The binder covers a mostly helical patch on a PadR family transcriptional regulator from Actinomycetes, where charged side chains lie among aromatic and aliphatic ones and a few loop residues. The binder is a 115-residue nanobody, numbered sequentially rather than by an antibody scheme.

Target sequence: MQFLILGLLLHGPLSAYELRKRFTAGISLFYAASLGGIQRALGVLEAQGRVTKEASAGPGRPKHLYAVTESGRAAWHDWMLSPITESDAEQIGLAKVYLLGSMPPEDRAEVVSLLRRRTAADLERLTALRAEIDATPIPERSRDVARFRRATLDYGIRAHELMVRWLDELESA

Starting nanobody: QLQLVESGGGLVQAGGSMRLSCAASRNTDDDSMGWHRQAPGKQRELVAKIYTTRIRYADSVKGRFTISRDNTKNTVYLQMNSLKVEDTAVYYCAAYSFDTPEYYWGQGTQVTVSS

All structures and binding effects here are computed, with nothing measured experimentally. Each trial mutates the parent sequence, meaning the best nanobody so far.

## Trial 1: position 99

Problem: True or false: relative to the parent sequence, p.Asp99Ser would favor binding.

Solution: True, as predicted, and the mutation is carried forward. This CDR3 residue hydrogen-bonds to target His11 through its backbone both before and after, so the contacts do not explain the gain.

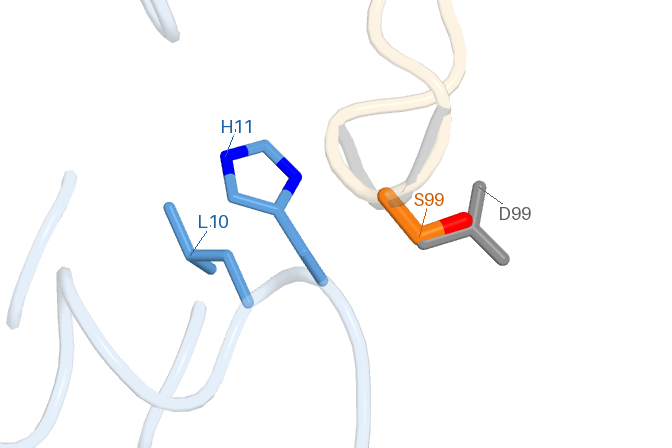
The p.Asp99Ser site, with the old side chain gray, the new one orange, and target Leu10 and His11 blue. Here and below, any dashes link polar atoms that lie close in one sampled model; the text goes by what most predictions agree on, which may be fewer bonds.

## Trial 2: position 98

Problem: Does p.Phe98Ile leave binding better or worse?

Solution: Far worse, by prediction. The CDR3 phenylalanine rests against target Arg73, Trp76, His77 and Pro104, whereas the variant cannot be placed reliably. A branched side chain probably cannot replace the flat ring.

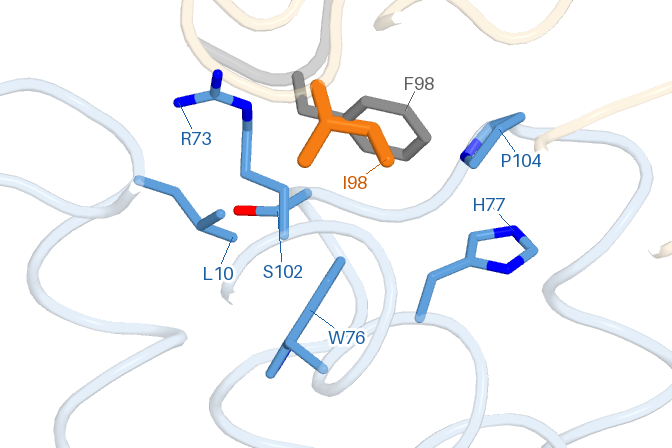
The p.Phe98Ile site with target Arg73, Trp76, His77 and Pro104.

## Trial 3: positions 51, 52 and 56

Problem: Does p.Tyr51Lys/p.Thr52Lys/p.Arg56Gln improve complementarity?

Solution: No, predicted binding worsens greatly. In the parent's CDR2, Tyr51 lies against target Arg73, Ala74 and His77, Thr52 meets target Ala74, and Arg56 bonds to target Glu106 and Asp107. No dependable complex emerges. Target Arg73 may repel the lysines, but no single mutation can be blamed.

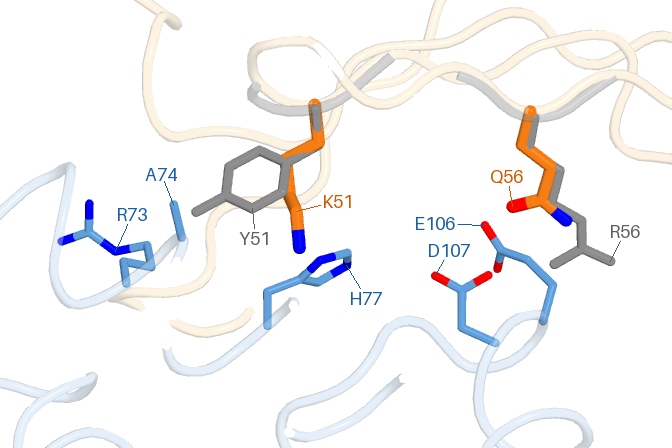
Mutations p.Tyr51Lys/p.Arg56Gln overlaid on the parent's pose, with target Arg73, His77 and Asp107.

## Trial 4: position 54

Problem: What happens to binding with p.Arg54Val?

Solution: It is predicted to weaken. The CDR2 arginine forms a salt bridge with target Asp78 and leans on Leu81. Valine only grazes Asp78 and seems too short to reach this surface properly.

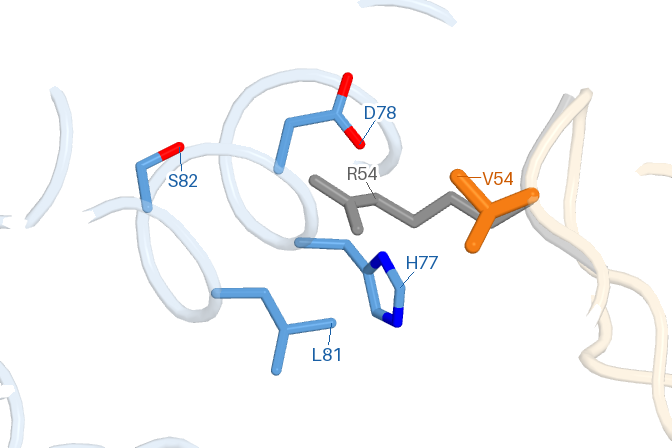
The p.Arg54Val site with target Asp78 and Leu81.

## Trial 5: position 51

Problem: Consider p.Tyr51Arg. Does it raise, lower or preserve binding?

Solution: It sharply lowers predicted binding. The tyrosine that covered target Arg73, Ala74 and His77 is gone, and the binder's placement becomes uncertain. Losing the ring is a likely cause, perhaps compounded by positive charge near Arg73.

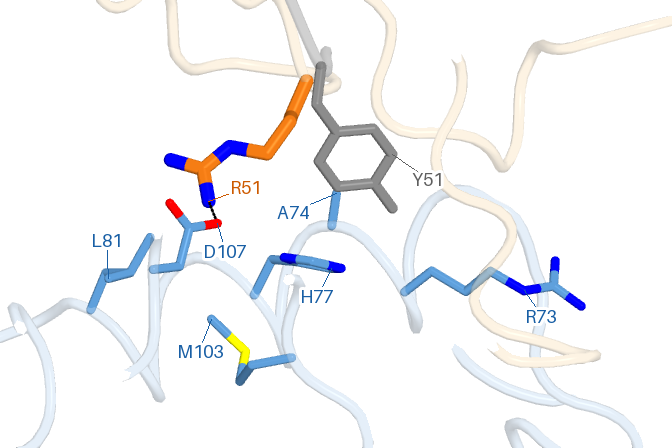
The p.Tyr51Arg site with target Arg73, Ala74 and His77.

## Trial 6: position 98

Problem: True or false: p.Phe98Met would favor binding.

Solution: False; it is predicted to strongly disfavor binding. Methionine keeps target Trp76 but loses Arg73, His77 and Pro104, and binder Tyr103 stops packing against target Glu106. New contacts elsewhere, with target Pro105 and Leu10, do not compensate. As with isoleucine, hydrophobicity alone seems insufficient.

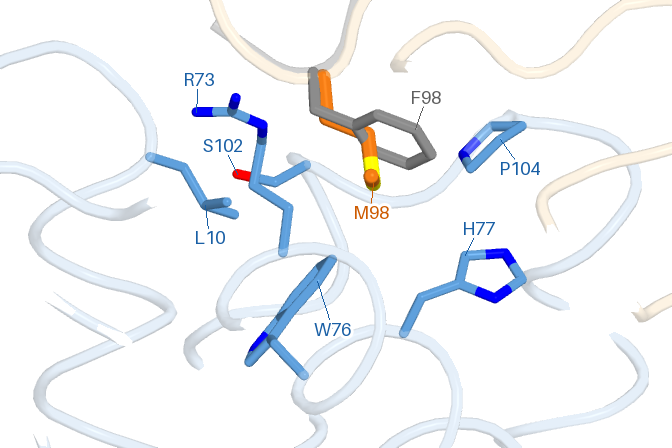
The p.Phe98Met site with target Arg73, Trp76 and His77.

## Trial 7: positions 51, 96 and 103

Problem: Is binding better or worse with p.Tyr51Glu/p.Tyr96Asn/p.Tyr103Arg?

Solution: Far worse in the model. Besides binder Tyr51, this removes CDR3 Tyr96, which lies along target Ser102 to Pro104, and Tyr103, which meets target Pro105 and Glu106. The variant has no trustworthy placement. Lost aromatic packing is a plausible reason, though the individual effects cannot be separated.

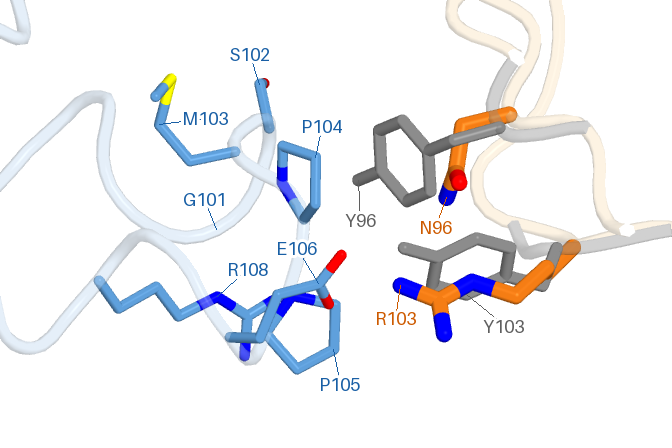
Mutations p.Tyr96Asn/p.Tyr103Arg overlaid on the parent's pose, with target Ser102 through Glu106.

## Trial 8: position 101

Problem: Does p.Pro101Ala improve the fit at the interface?

Solution: No, predicted binding is about unchanged, and proline stays. This CDR3 proline sits against target His11, while alanine only brushes His11 and Gly101, suggesting that this packing contributes little.

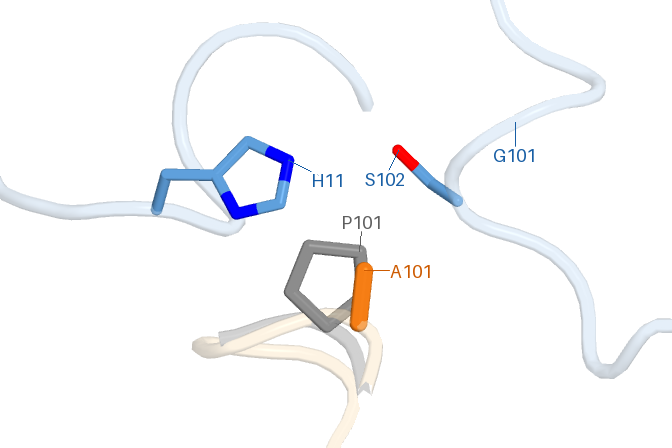
The p.Pro101Ala site with target His11 and Gly101.

## Trial 9: position 30

Problem: What happens to binding if we go with p.Asp30Glu?

Solution: Little changes in the prediction, so aspartate stays. Either CDR1 acid forms a salt bridge with target Arg73. Glutamate avoids the like charge of target Glu70 but also loses packing there, effects that may cancel.

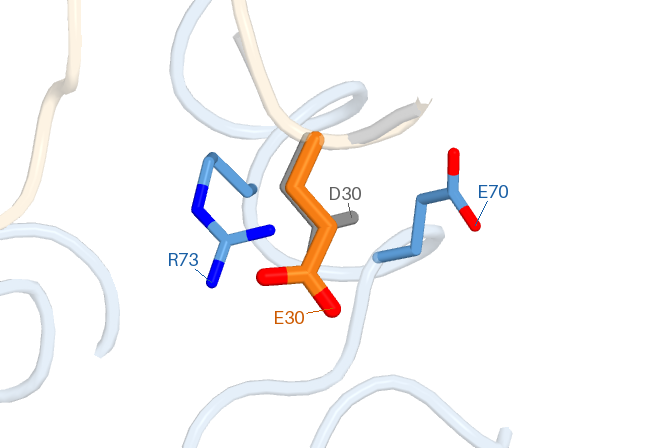
The p.Asp30Glu site with target Glu70 and Arg73.

## Trial 10: position 29

Problem: Consider p.Asp29Lys. Does it raise, lower or preserve binding?

Solution: It preserves predicted binding and is not adopted. Lysine replaces a CDR1 negative charge near target Glu70 and rests against that residue. The expected benefit may be offset as binder Asp30 and Lys49 lose packing with target Glu70 and Glu106, respectively.

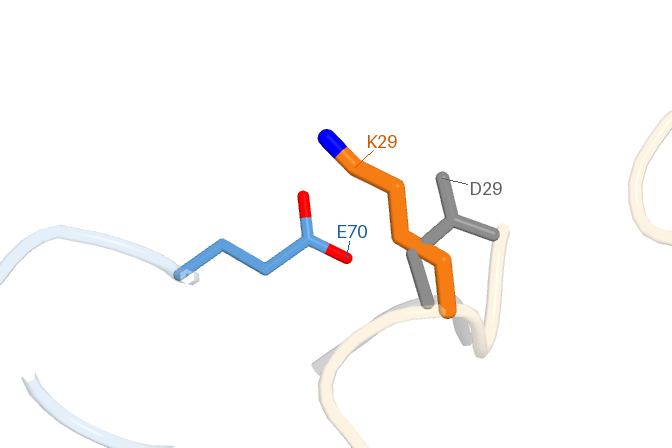
The p.Asp29Lys site with target Glu70.

## Trial 11: position 96

Problem: True or false: relative to the parent sequence, p.Tyr96Trp would favor binding.

Solution: True in the model, and it joins Ser99 in the parent sequence. Tryptophan keeps the hydrogen bond to target Ser102's backbone and extends the packing along Ser102, Met103 and Pro104 to Pro105. Its larger ring apparently outweighs losing the Met103 backbone bond, along with packing by binder Asp30 and Phe98 against target Glu70 and Pro104, respectively.

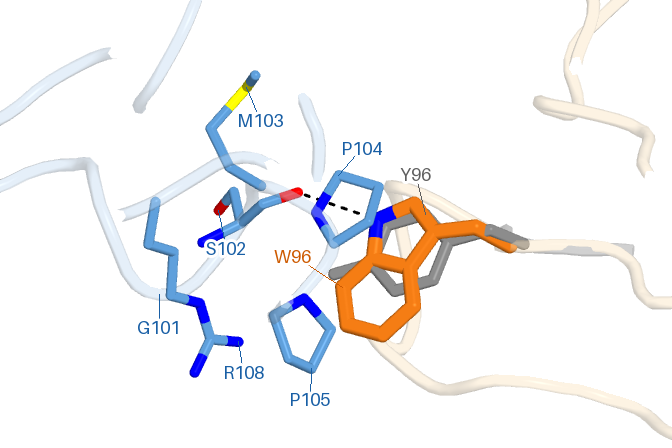
The p.Tyr96Trp site with target Ser102 through Pro105.

## Trial 12: position 96

Problem: Does p.Trp96Gly leave binding better or worse?

Solution: Far worse, by computation. Glycine has no side chain to cover target Ser102 through Pro105, and no convincing complex is found. Added backbone flexibility may also hurt.

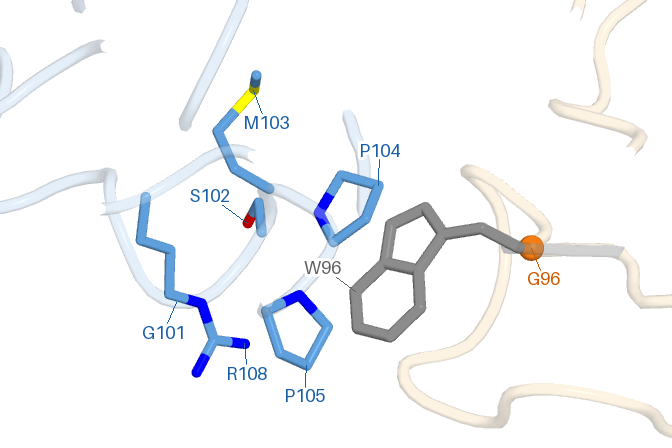
Mutation p.Trp96Gly overlaid on the parent's pose, with target Ser102 through Pro105.

## Trial 13: positions 56, 98 and 103

Problem: Does p.Arg56Gln/p.Phe98Tyr/p.Tyr103Phe improve complementarity?

Solution: No, modelled binding worsens. Binder Tyr98 keeps the ring's contacts, reaches target Pro104 and hydrogen-bonds to His77, while framework Leu46 meets target Glu106. However, binder Gln56 gives up arginine's bonds to target Glu106 and Asp107, and binder Phe103 loses both packing and a hydrogen bond with Glu106. The losses seem to dominate, but none is isolated here.

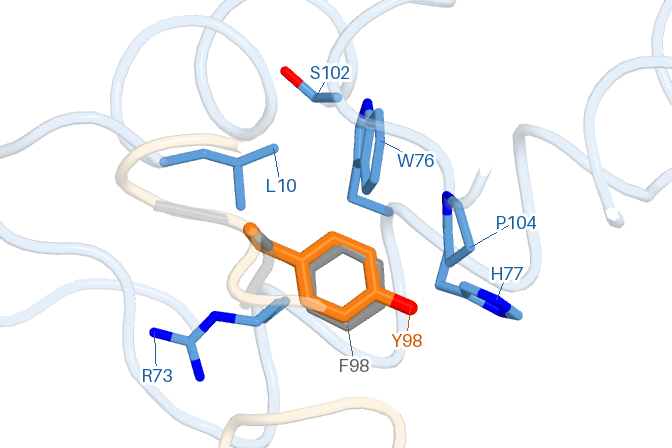
The p.Phe98Tyr site with target Trp76, His77 and Pro104.

## Trial 14: positions 29, 30 and 54

Problem: What happens to binding with p.Asp29Ile/p.Asp30Ser/p.Arg54Tyr?

Solution: It is predicted to improve, and all three mutations enter the parent sequence. CDR1 sheds its negative charges near target Glu70: Ile29 packs there, and Ser30 swaps the salt bridge with target Arg73 for hydrogen bonds to Glu70 and Arg73. Binder Tyr54 trades the bridge to target Asp78 for contact with His77, keeping Leu81. Binder Tyr51 also gains a hydrogen bond to target Ala74's backbone. Reduced repulsion and added ring packing may both help, but the credit belongs to the set.

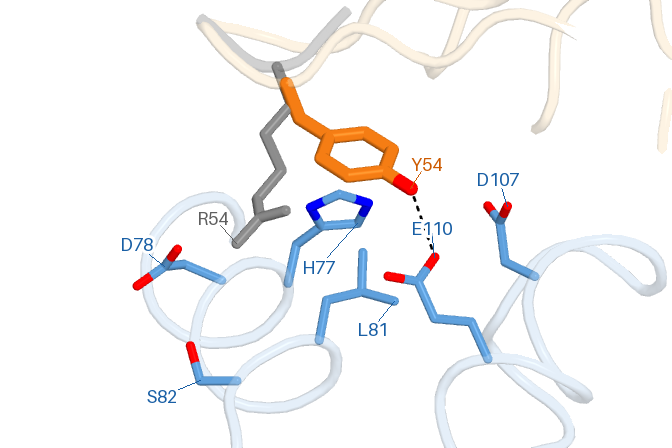
The p.Arg54Tyr site with target His77, Asp78 and Leu81.

## Trial 15: positions 49, 54 and 96

Problem: Consider p.Lys49Glu/p.Tyr54Trp/p.Trp96Val. Does it raise, lower or preserve binding?

Solution: It greatly lowers expected binding. The binder no longer docks convincingly, and any of the mutations could contribute. Glutamate reverses the charge that paired with target Glu106 and Asp107, tryptophan adds bulk by target His77 and Leu81, and valine removes the ring covering target Ser102 through Pro105.

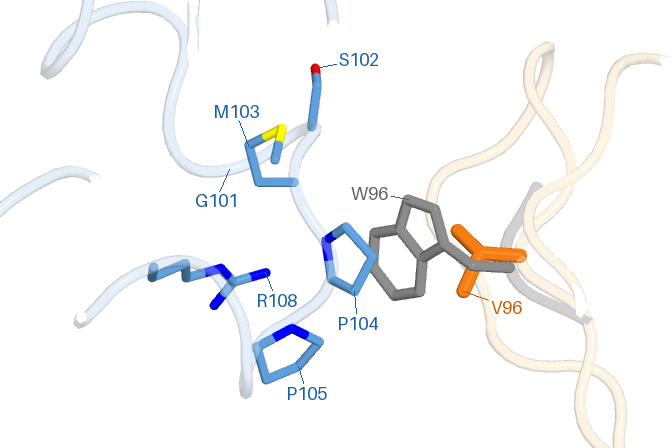
Mutation p.Trp96Val overlaid on the parent's pose, with target Ser102 through Pro105.

## Trial 16: position 29

Problem: True or false: p.Ile29Met would favor binding.

Solution: False; predicted binding is essentially unaffected, and isoleucine stays. Methionine only skims target Glu70, where isoleucine packs, so close contact here appears dispensable.

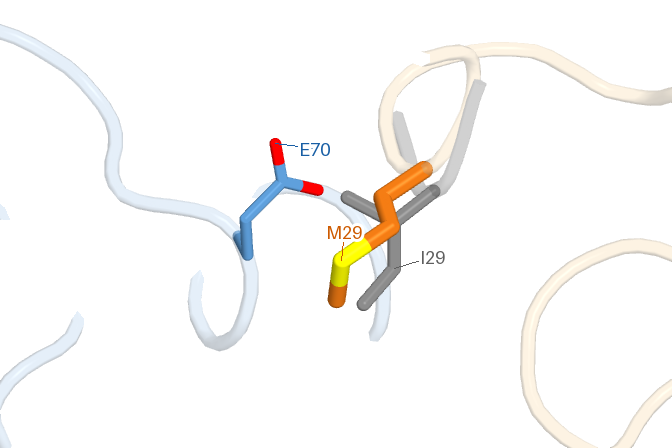
The p.Ile29Met site with target Glu70.

## Trial 17: position 51

Problem: Is binding better or worse with p.Tyr51Ser?

Solution: Far worse, by prediction. Serine loses tyrosine's packing against target Arg73, Ala74 and His77 and its bond to Ala74's backbone, leaving faint contact with His77. New hydrogen bonds from binder Ser30 and Thr52 do not compensate. Since serine is uncharged, this points to the missing tyrosine itself as the cause.

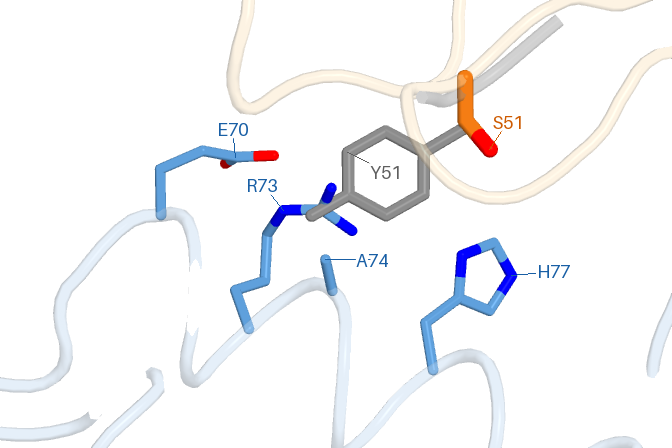
The p.Tyr51Ser site with target Arg73, Ala74 and His77.

## Trial 18: position 56

Problem: Does p.Arg56Ala improve complementarity?

Solution: No, computed binding is roughly unchanged, and arginine stays. Arginine hydrogen-bonds to target Glu106's backbone and forms a salt bridge with Asp107, while alanine makes no lasting contact. Those bonds may only just repay the cost of displacing water.

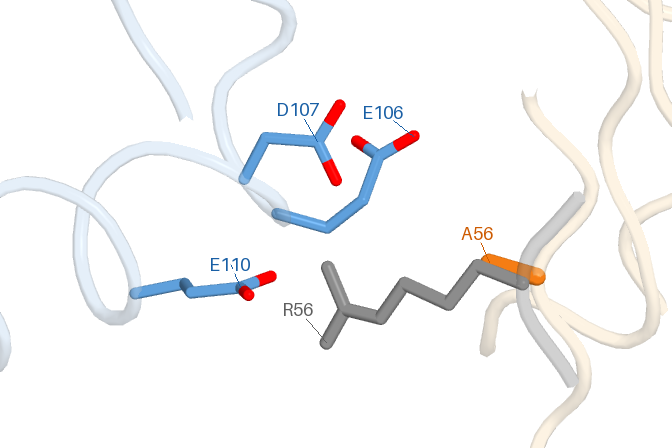
The p.Arg56Ala site with target Glu106 and Asp107.

## What the target wants

The best design carries p.Asp29Ile/p.Asp30Ser/p.Arg54Tyr/p.Tyr96Trp/p.Asp99Ser. Its interface is modelled with confidence, and it is predicted to bind far better than the starting nanobody.

Final sequence: QLQLVESGGGLVQAGGSMRLSCAASRNTISDSMGWHRQAPGKQRELVAKIYTTYIRYADSVKGRFTISRDNTKNTVYLQMNSLKVEDTAVYYCAAWSFSTPEYYWGQGTQVTVSS

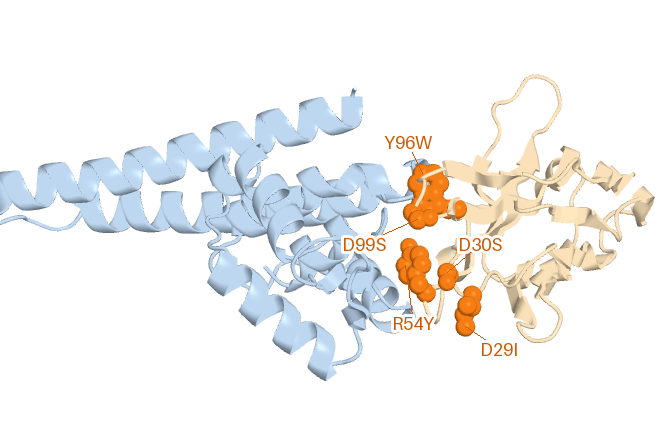
The final complex, with the target pale blue, the binder pale orange and the mutated side chains as orange spheres.

The predictions favor an interface carried by aromatic binder residues: Tyr51 against target Arg73, Ala74 and His77, Phe98 against target Arg73, Trp76 and His77, and tryptophan in preference to tyrosine at 96, along target Ser102 through Pro105. They also favor serine over aspartate at binder position 99 and, as a set, neutral residues at 29 and 30 with tyrosine at 54.

Binder Lys49 and Tyr103 both engage target Glu106 and seem worth keeping, although neither is tested alone. Binder positions 29, 30, 56 and 101 tolerate the single mutations tried, so even a modelled salt bridge, such as that of Arg56, need not matter. The changes to avoid, by these predictions, are shortening position 54 to valine and, above all, removing the ring at 51, 96 or 98.